# Fitting a nanobody to a helical site on a bacterial cytoplasmic protein

The site on this bacterial cytoplasmic protein posed a problem of mixed chemistry. Its helices presented leucine, valine and methionine beside a loop bearing a phenylalanine, with polar and charged side chains close by. A binder had to cover the greasy surface while accommodating those polar neighbours.

Target sequence: MKPVPKYLLVAFQGEQMCFVHVLLNALDMHSRGLEVRIIMEGMATQLVTILGYDSHAFAALYNEVKAKGLVEGVCRACATRTGAVESTEAQGLAFLSDISGHPSLARYLQNGWTVLTF

Starting nanobody: DVQLVESGGGVVQPGGSLRLSCVASGYTSSLIYMGWYRQAPGKEREKVAHILLYRFIYYADSAKGRFTISRDESKNTVYLQMNSLRPEDTAAYYCRAVDIFTAETYWGQGTLVTVSS

Modelled complex:
């Protein structure tokens, strides 16, 4: 039995079009039996708040990703700066703060994850 | 641009069935979401069902087990099969689509469903 490939998709950009591609790829990877997780960092943490509204054009896509448990976490330091802490908590999403309030990508690499940044 | 045209509404008795259709025309290849909403007199518009990426389906609790959404890409059409209809299903039913390229949301003009008790 061969190991299941593991992919970490890191969303940095606050542009909604960029983030949509992260969501599409996460769902595609998941549907193919790959292990995939998303980390939200930088300006992308604002999208937690913006896409939290069900009326938003991309909310259904985001909600599908969340329903499948694909959001690994949100950078605490970044969310604090962008004002996304309350939205992150309200959605039941985890904070990542391994290194001075930011997630450690090295921890994932050392655990066999392939890291893709967006 | 995308245009959505609903059809299939009407008057039925409780326990009856209706099949709603929504035909999309125009530039439809980037529509990643199609769904059905409804609005009863005096109430806010609510989601009934959606289909995302032709495969991820959602149903509101009021629709589960009675309604089935499906999408036919070759006909650019989304369907809502409504079975075991109840008087509380009486509403105007609206089709919604979302274009990934433009982030625009499109709505149809609606089709009326009346379930007489």
């Amino acid at each position: 039995m061969k190991p299941v490939p593991k992919y970490l998709l890191v969303a940095f950009q606050g542009e909604q079009m960029c983030f949509v591609h992260v969501l599409l790829n996460a769902l595609d990877m998941h549907s193919r039996g790959l292990e995939v997780r998303i980390i939200m960092e930088g300006m992308a943490t604002q999208l937690v708040t913006i896409l939290g509204y069900d009326s938003h054009a991309f909310a259904a896509l985001y909600n599908e990703v969340k329903a499948k448990g694909l959001v690994e976490g949100v950078c605490r330091a970044c969310a604090t700066r962008t004002g996304a802490v309350e939205s992150t908590e309200a959605q039941g999403l985890a904070f990542l703060s391994d290194i001075s309030g930011h997630p450690s990508l090295a921890r994932y690499l050392q655990n066999g994850w392939t890291v893709l940044t967006f | 641009d995308v245009q959505l045209v609903e059809s299939g509404g009407g008057v039925v008795q409780p326990g009856g069935s209706l099949r709603l259709s929504c035909v999309a025309s125009g530039y439809t290849s980037s529509l990643i979401y199609m769904g059905w909403y409804r609005q009863a007199p005096g109430k806010e518009r609510e989601k009934v069902a959606h289909i995302l990426l032709y495969r991820f389906i959602y149903y509101a609790d009021s629709a589960k087990g009675r309604f089935t959404i499906s999408r036919d890409e070759s006909k650019n059409t989304v369907y809502l099969q409504m079975n075991s209809l109840r008087p509380e299903d009486t509403a105007a039913y609206y089709c919604r689509a979302v274009d990934i390229f433009t982030a625009e949301t499109y709505w149809g003009q609606g089709t009326l469903v009346t379930v007489s008790s």

Residues are numbered sequentially along each chain, without an antibody numbering scheme. Nothing here was measured: every structure and effect is a prediction. Each variant was compared with the parent sequence, the best design up to that point.

## 1. F56I and V98A

The first variant, F56I with V98A, scored below the starting nanobody. In CDR2, Phe56 had rested against target Leu27, Glu64 and Lys68, while Val98 in CDR3 had met target Ala57 and Phe58. Both substitutions reduced hydrophobic bulk, which may have loosened the fit, but the variant could not be placed reliably.

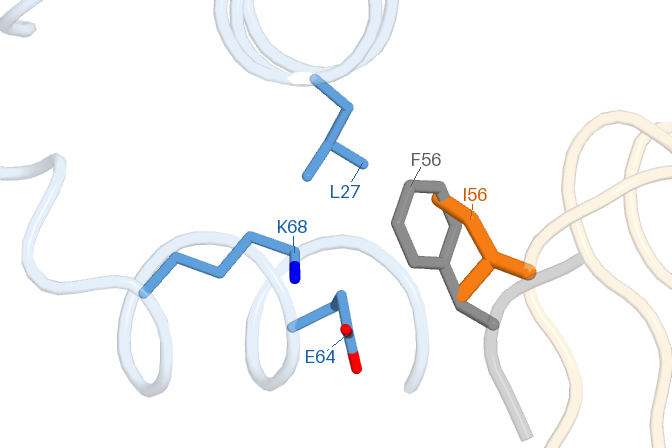
F56I near target Leu27, Glu64 and Lys68, with the old side chain gray, the new one orange and target residues blue. Only one of the repeated predictions is pictured each time, with dashes for its possible hydrogen bonds; only those that persist from model to model count as bonds in the text.

## 2. L53Y and A103E

Together, L53Y and A103E were predicted to be harmful. Leu53 in CDR2 had lain against target Leu24, and Ala103 in CDR3 against target Phe58. A bulky ring or a carboxylate could have been awkward at these nonpolar contacts, though the binding mode was too uncertain to tell.

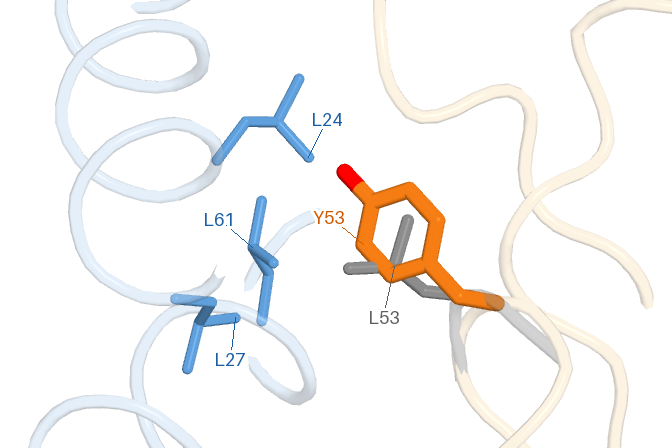
L53Y, overlaid on the earlier design's pose, with target Leu24, Leu27 and Leu61.

## 3. H50M

The single substitution H50M was predicted to bind worse. His50 in CDR2 had only grazed target Ala60, and the methionine variant had no dependable orientation. So slight a contact did not explain the loss.

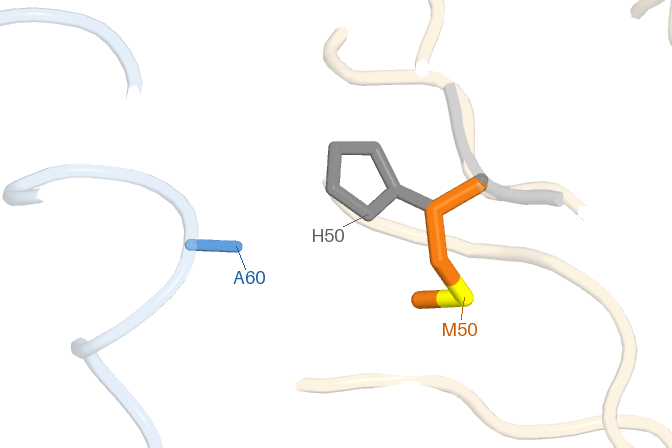
H50M, overlaid on the earlier design's pose, with target Ala60.

## 4. R55E and V98P

For R55E with V98P, the predicted effect was negative. Arg55 in CDR2 had hydrogen-bonded to target Ser31, and glutamate reversed its charge. Proline constrained the backbone where Val98 had met target Ala57 and Phe58. Either could have mattered, and no convincing complex emerged.

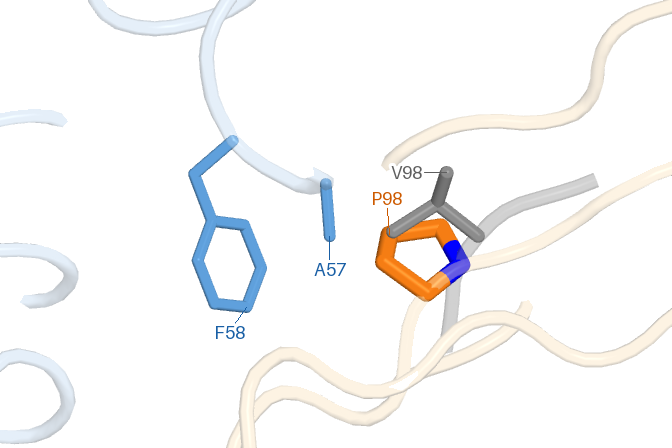
V98P beside target Ala57 and Phe58.

## 5. Y33N and F101Y

Combining Y33N and F101Y was predicted to be deleterious. Tyr33 in CDR1 had covered target Ala60, whereas Phe101 in CDR3 had merely brushed target Met17. Losing the ring at 33 seemed the larger disturbance, but the variant's placement was unresolved and neither substitution was tested alone.

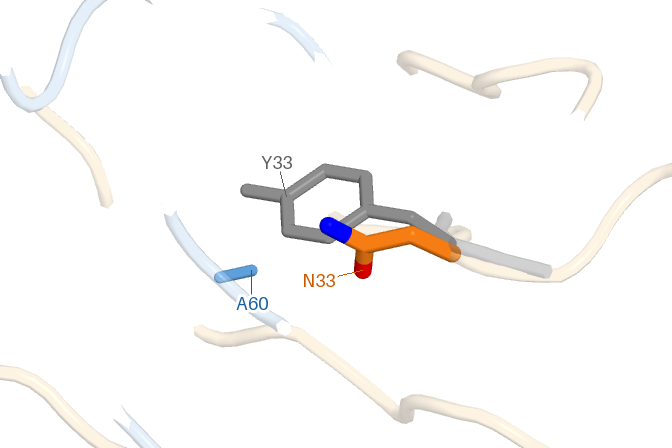
Y33N beside target Ala60.

## 6. L52D and D99T

The variant with L52D and D99T scored below the parent sequence. Leu52 in CDR2 had fitted against target Leu61 and Glu64, while Asp99 in CDR3 had scarcely reached target Phe58. No trustworthy geometry was obtained, but aspartate at 52 would plausibly have faced both an oily neighbour and a like charge.

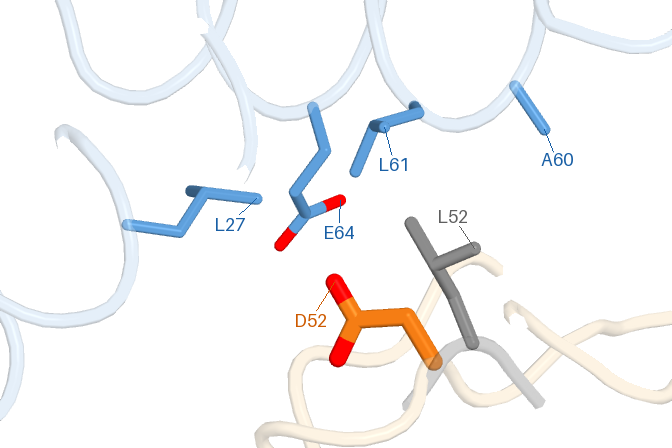
L52D with target Leu27, Ala60, Leu61 and Glu64.

## 7. F56Y and E104K

With F56Y and E104K, the nanobody was predicted to bind better. Tyr56 kept the phenylalanine's contacts with target Leu27, Glu64 and Lys68, adding a hydroxyl that might suit this partly charged patch. Position 104 in CDR3 had no persistent target contact with either charge. This pair could not apportion the gain, and both substitutions entered the parent sequence.

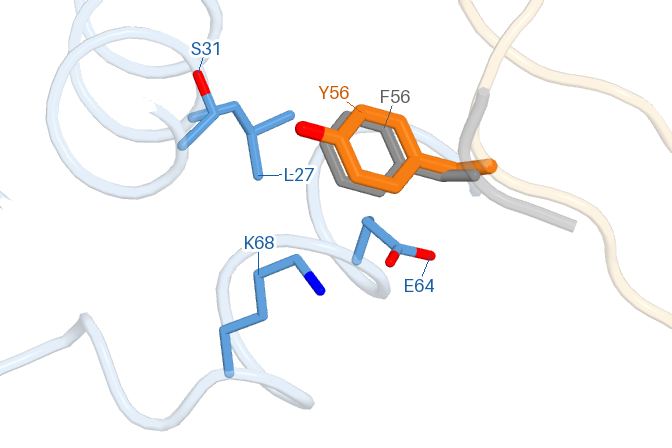
F56Y with target Leu27, Ser31, Glu64 and Lys68.

## 8. R55F and A103G

R55F paired with A103G scored far below the new parent sequence. Arg55 by now only skimmed target Ser31, and Ala103 still met target Phe58. The variant lacked a credible binding mode, perhaps because glycine removed a contacting methyl group and loosened CDR3, or because phenylalanine suited a polar edge poorly.

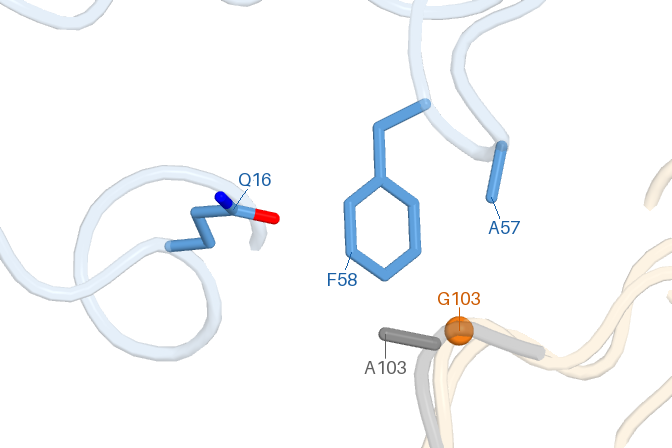
A103G with target Gln16, Ala57 and Phe58.

## 9. R55K and I100L

The predicted effect of R55K with I100L was positive. Lys55 preserved both the charge and the faint contact with target Ser31. In CDR3, Ile100 had touched target Val20, Leu24 and Phe58, while leucine retained only the last two. The contacts therefore did not account for the improvement. Both substitutions were carried forward.

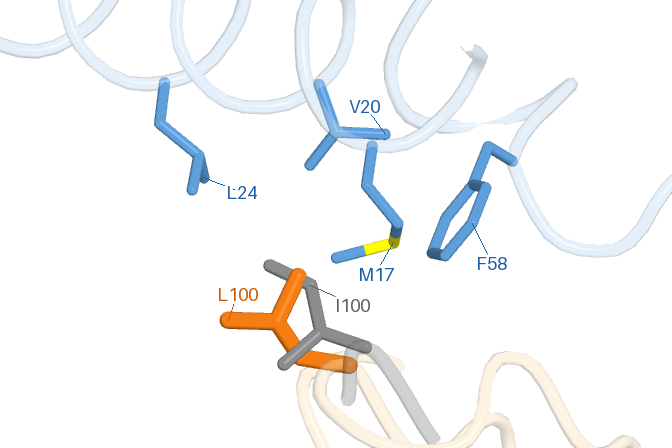
I100L with target Met17, Val20, Leu24 and Phe58.

## 10. L53Y and T105F

A variant carrying L53Y and T105F was predicted to bind much worse. Leu53 had adjoined target Leu24, and Thr105 in CDR3 had lightly touched target Ala57. The complex was again poorly defined. Tyrosine at 53 had now appeared in two losing variants, suggesting limited room, although each time it had a companion substitution.

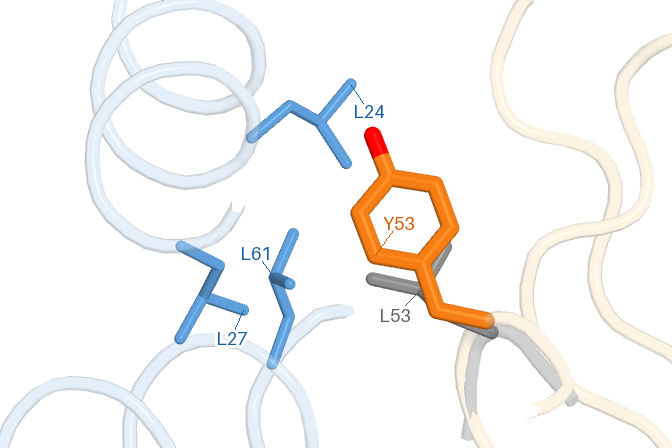
L53Y with target Leu24, Leu27 and Leu61.

## 11. I32V and Y56K

I32V with Y56K was predicted to be strongly deleterious. Ile32 in CDR1 had leaned on target Phe58, and valine shortened its reach. Lysine at 56 gave up the ring that had spanned target Leu27, Glu64 and Lys68, and might have repelled that last residue. Without a reliable model of the complex, these explanations remained conjecture.

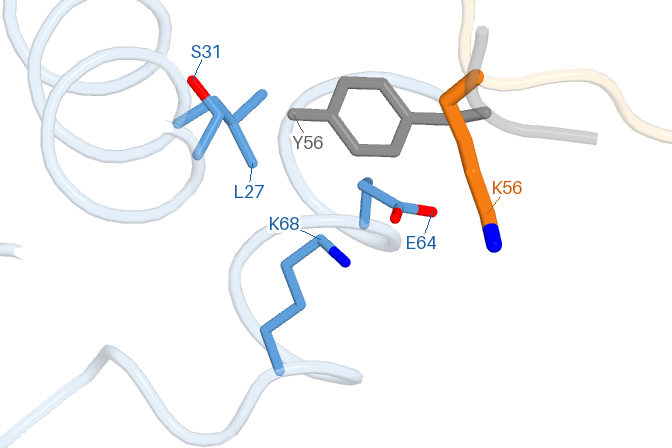
Y56K with target Leu27, Ser31, Glu64 and Lys68.

## 12. I32M and L53H

Introducing I32M and L53H gave a variant that scored well below the parent sequence. The branched side chains at 32 and 53 had met target Phe58 and Leu24, respectively. Flexible methionine and polar histidine may have matched those surfaces less well, but their positions could not be established.

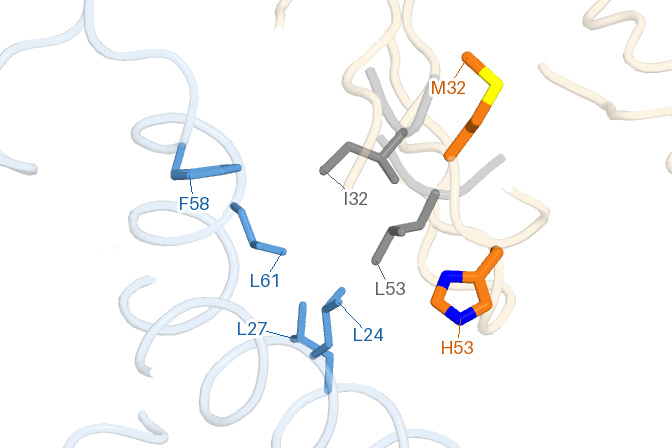
I32M and L53H with target Leu24, Leu27, Phe58 and Leu61.

## 13. A103Q and T105A

A103Q together with T105A was predicted to be beneficial. Gln103 kept alanine's contact with target Phe58, reached target Met17 and formed a hydrogen bond to target Gln16. Its methylenes could lie along the nonpolar surface while its amide found a polar partner. Binder Leu100 also gained target Met17 and Val20, while position 105 stayed in marginal contact with target Ala57. Glutamine was the likelier contributor, though not isolated, and both substitutions were retained.

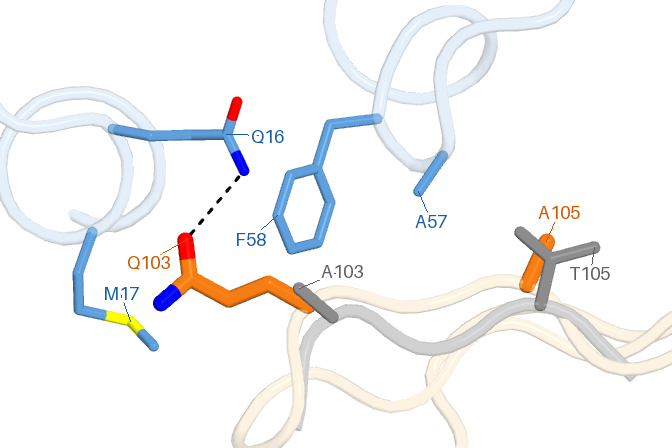
A103Q and T105A with target Gln16, Met17, Ala57 and Phe58.

## 14. L100G and Q103L

For L100G with Q103L, the predicted effect was strongly negative. Leu100 had bridged target Met17, Val20, Leu24 and Phe58, where glycine held no lasting contact. Leu103 covered three of these, all but Leu24, yet could not hydrogen-bond to target Gln16.

Elsewhere, binder Leu52 gained target Ala60, but Ile32, Leu53 and Tyr56 lost target Phe58, Leu24 and Leu27, respectively. The disturbance had apparently spread across all three binding loops.

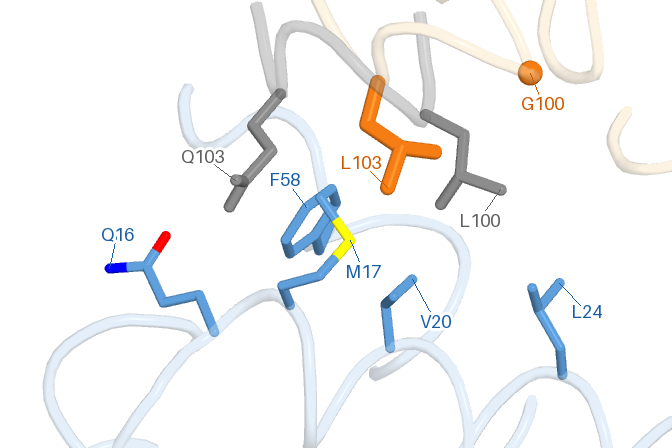
L100G and Q103L with target Gln16, Met17, Val20, Leu24 and Phe58.

## 15. Y33F and L52I

The Y33F and L52I variant was predicted to bind far worse. Phe33 still met target Ala60, and Ile52 still met target Leu61 and Glu64. However, binder Tyr56 exchanged target Glu64 for Ser31, Leu100 exchanged target Phe58 for His21, and Arg96 in CDR3 lost its hydrogen bond to the backbone of target Ser55. A missing hydroxyl or a shifted branch point may have been enough to reseat the nanobody.

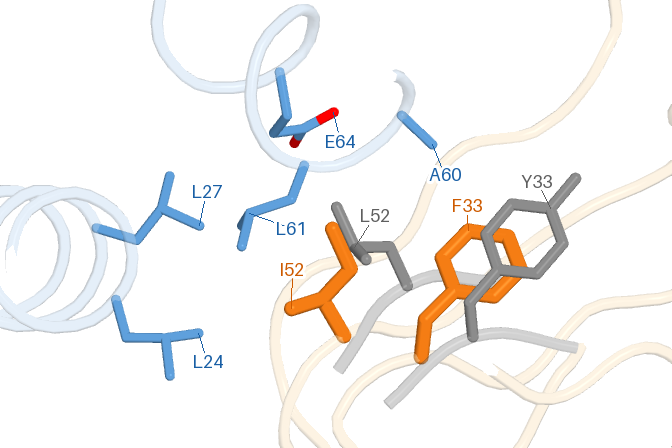
Y33F and L52I with target Leu24, Leu27, Ala60, Leu61 and Glu64.

## 16. Y33D and L100E

Y33D and L100E were jointly predicted to be very harmful. Tyr33 had covered target Ala60, and Leu100 the cluster of target Met17, Val20, Leu24 and Phe58. No well-supported arrangement was found, consistent with the cost of stripping water from carboxylates against nonpolar surface.

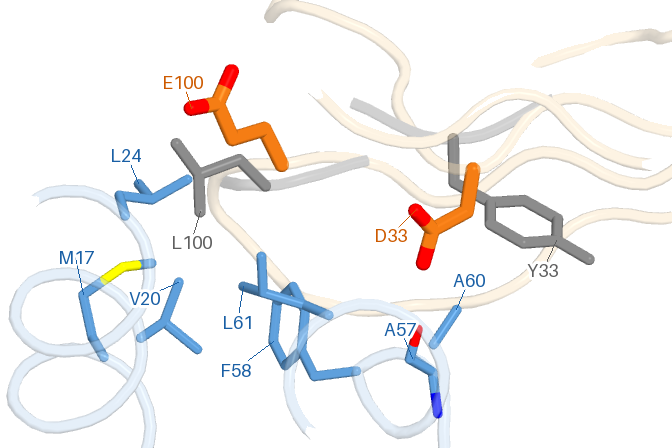
Y33D and L100E, overlaid on the earlier design's pose, with target Met17, Val20, Leu24, Phe58 and Ala60.

## 17. H50Y and D99L

With H50Y and D99L, the variant scored far below the parent sequence. Tyr50 made fuller contact with target Ala60 than histidine had, and Leu99, like aspartate, hardly reached target Phe58. Meanwhile, binder Gln103 lost its hydrogen bond to target Gln16. Either substitution might have nudged CDR3 out of register.

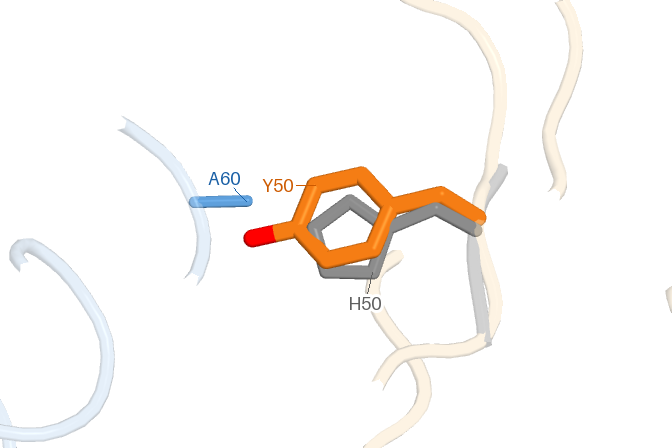
H50Y beside target Ala60.

## 18. Y56F

On its own, Y56F was predicted to be strongly deleterious. Phenylalanine touched the same target residues as tyrosine: Leu27, Glu64 and Lys68. This reversal isolated the hydroxyl as valuable in this background and suggested that it had contributed in variant 7. It may have suited the charged surroundings, but the contacts revealed no specific hydrogen bond to explain the effect.

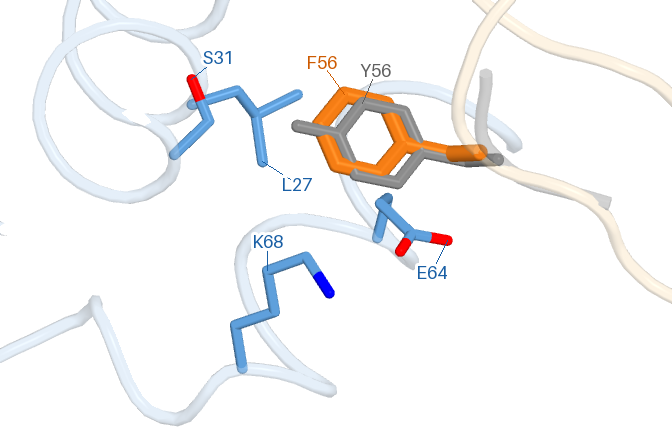
Y56F with target Leu27, Ser31, Glu64 and Lys68.

## 19. F101E

The lone substitution F101E scored above the parent sequence. Phe101 had only brushed target Met17, and glutamate made no sustained target contact. Binder Leu52 gained target Ala60, while Leu100 lost target Val20. A largely unused hydrophobic ring may have been better replaced by a water-loving side chain, though the contacts did not settle this. The substitution was kept.

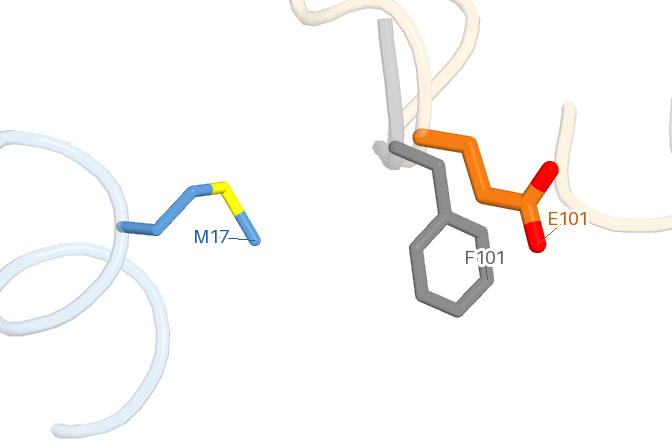
F101E near target Met17.

## The resulting nanobody

Variant 19 was the best overall, carrying R55K, F56Y, I100L, F101E, A103Q, E104K and T105A. It was predicted to bind far better than the starting nanobody, and its interface was modelled with confidence.

Final sequence: DVQLVESGGGVVQPGGSLRLSCVASGYTSSLIYMGWYRQAPGKEREKVAHILLYKYIYYADSAKGRFTISRDESKNTVYLQMNSLRPEDTAAYYCRAVDLETQKAYWGQGTLVTVSS

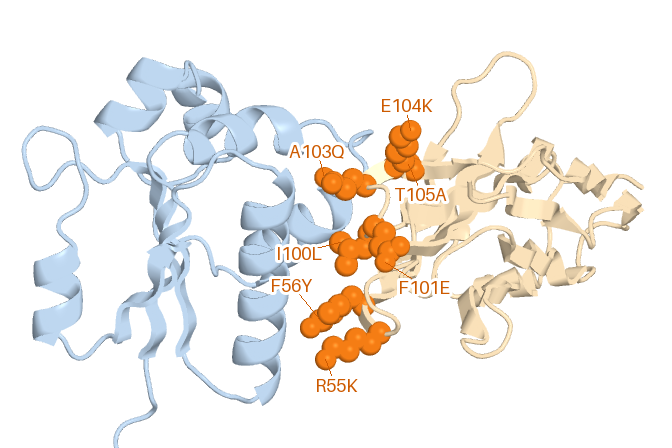
The final complex, with the target pale blue, the binder pale orange and side chains differing from the start shown as orange spheres.

## What this target wants from a binder

The predictions favored nonpolar coverage around target Phe58, supplied by binder Ile32, Val98 and Leu100, the last also reaching target Met17. Along the helices, they favored leucine at binder position 52 against target Ala60, Leu61 and Glu64, leucine at 53 against target Leu24, and tyrosine at 33 over target Ala60. Most of these preferences rested on paired substitutions.

At the margins, the models favored side chains with both a carbon surface and a polar tip. Binder Tyr56, against target Leu27, Glu64 and Lys68, had the clearest support. Gln103 lay along target Met17 and Phe58 while hydrogen-bonding to target Gln16, and Arg96 bonded to the backbone of target Ser55. Charge was accommodated at binder positions 55, 101 and 104, which had little or no target contact.

The predictions argued against putting carboxylates on the nonpolar patches, shrinking the side chains that covered them, or replacing binder His50 with methionine. They also gave little support to adding hydrophobic bulk for its own sake, or to assuming that a conservative substitution would be harmless.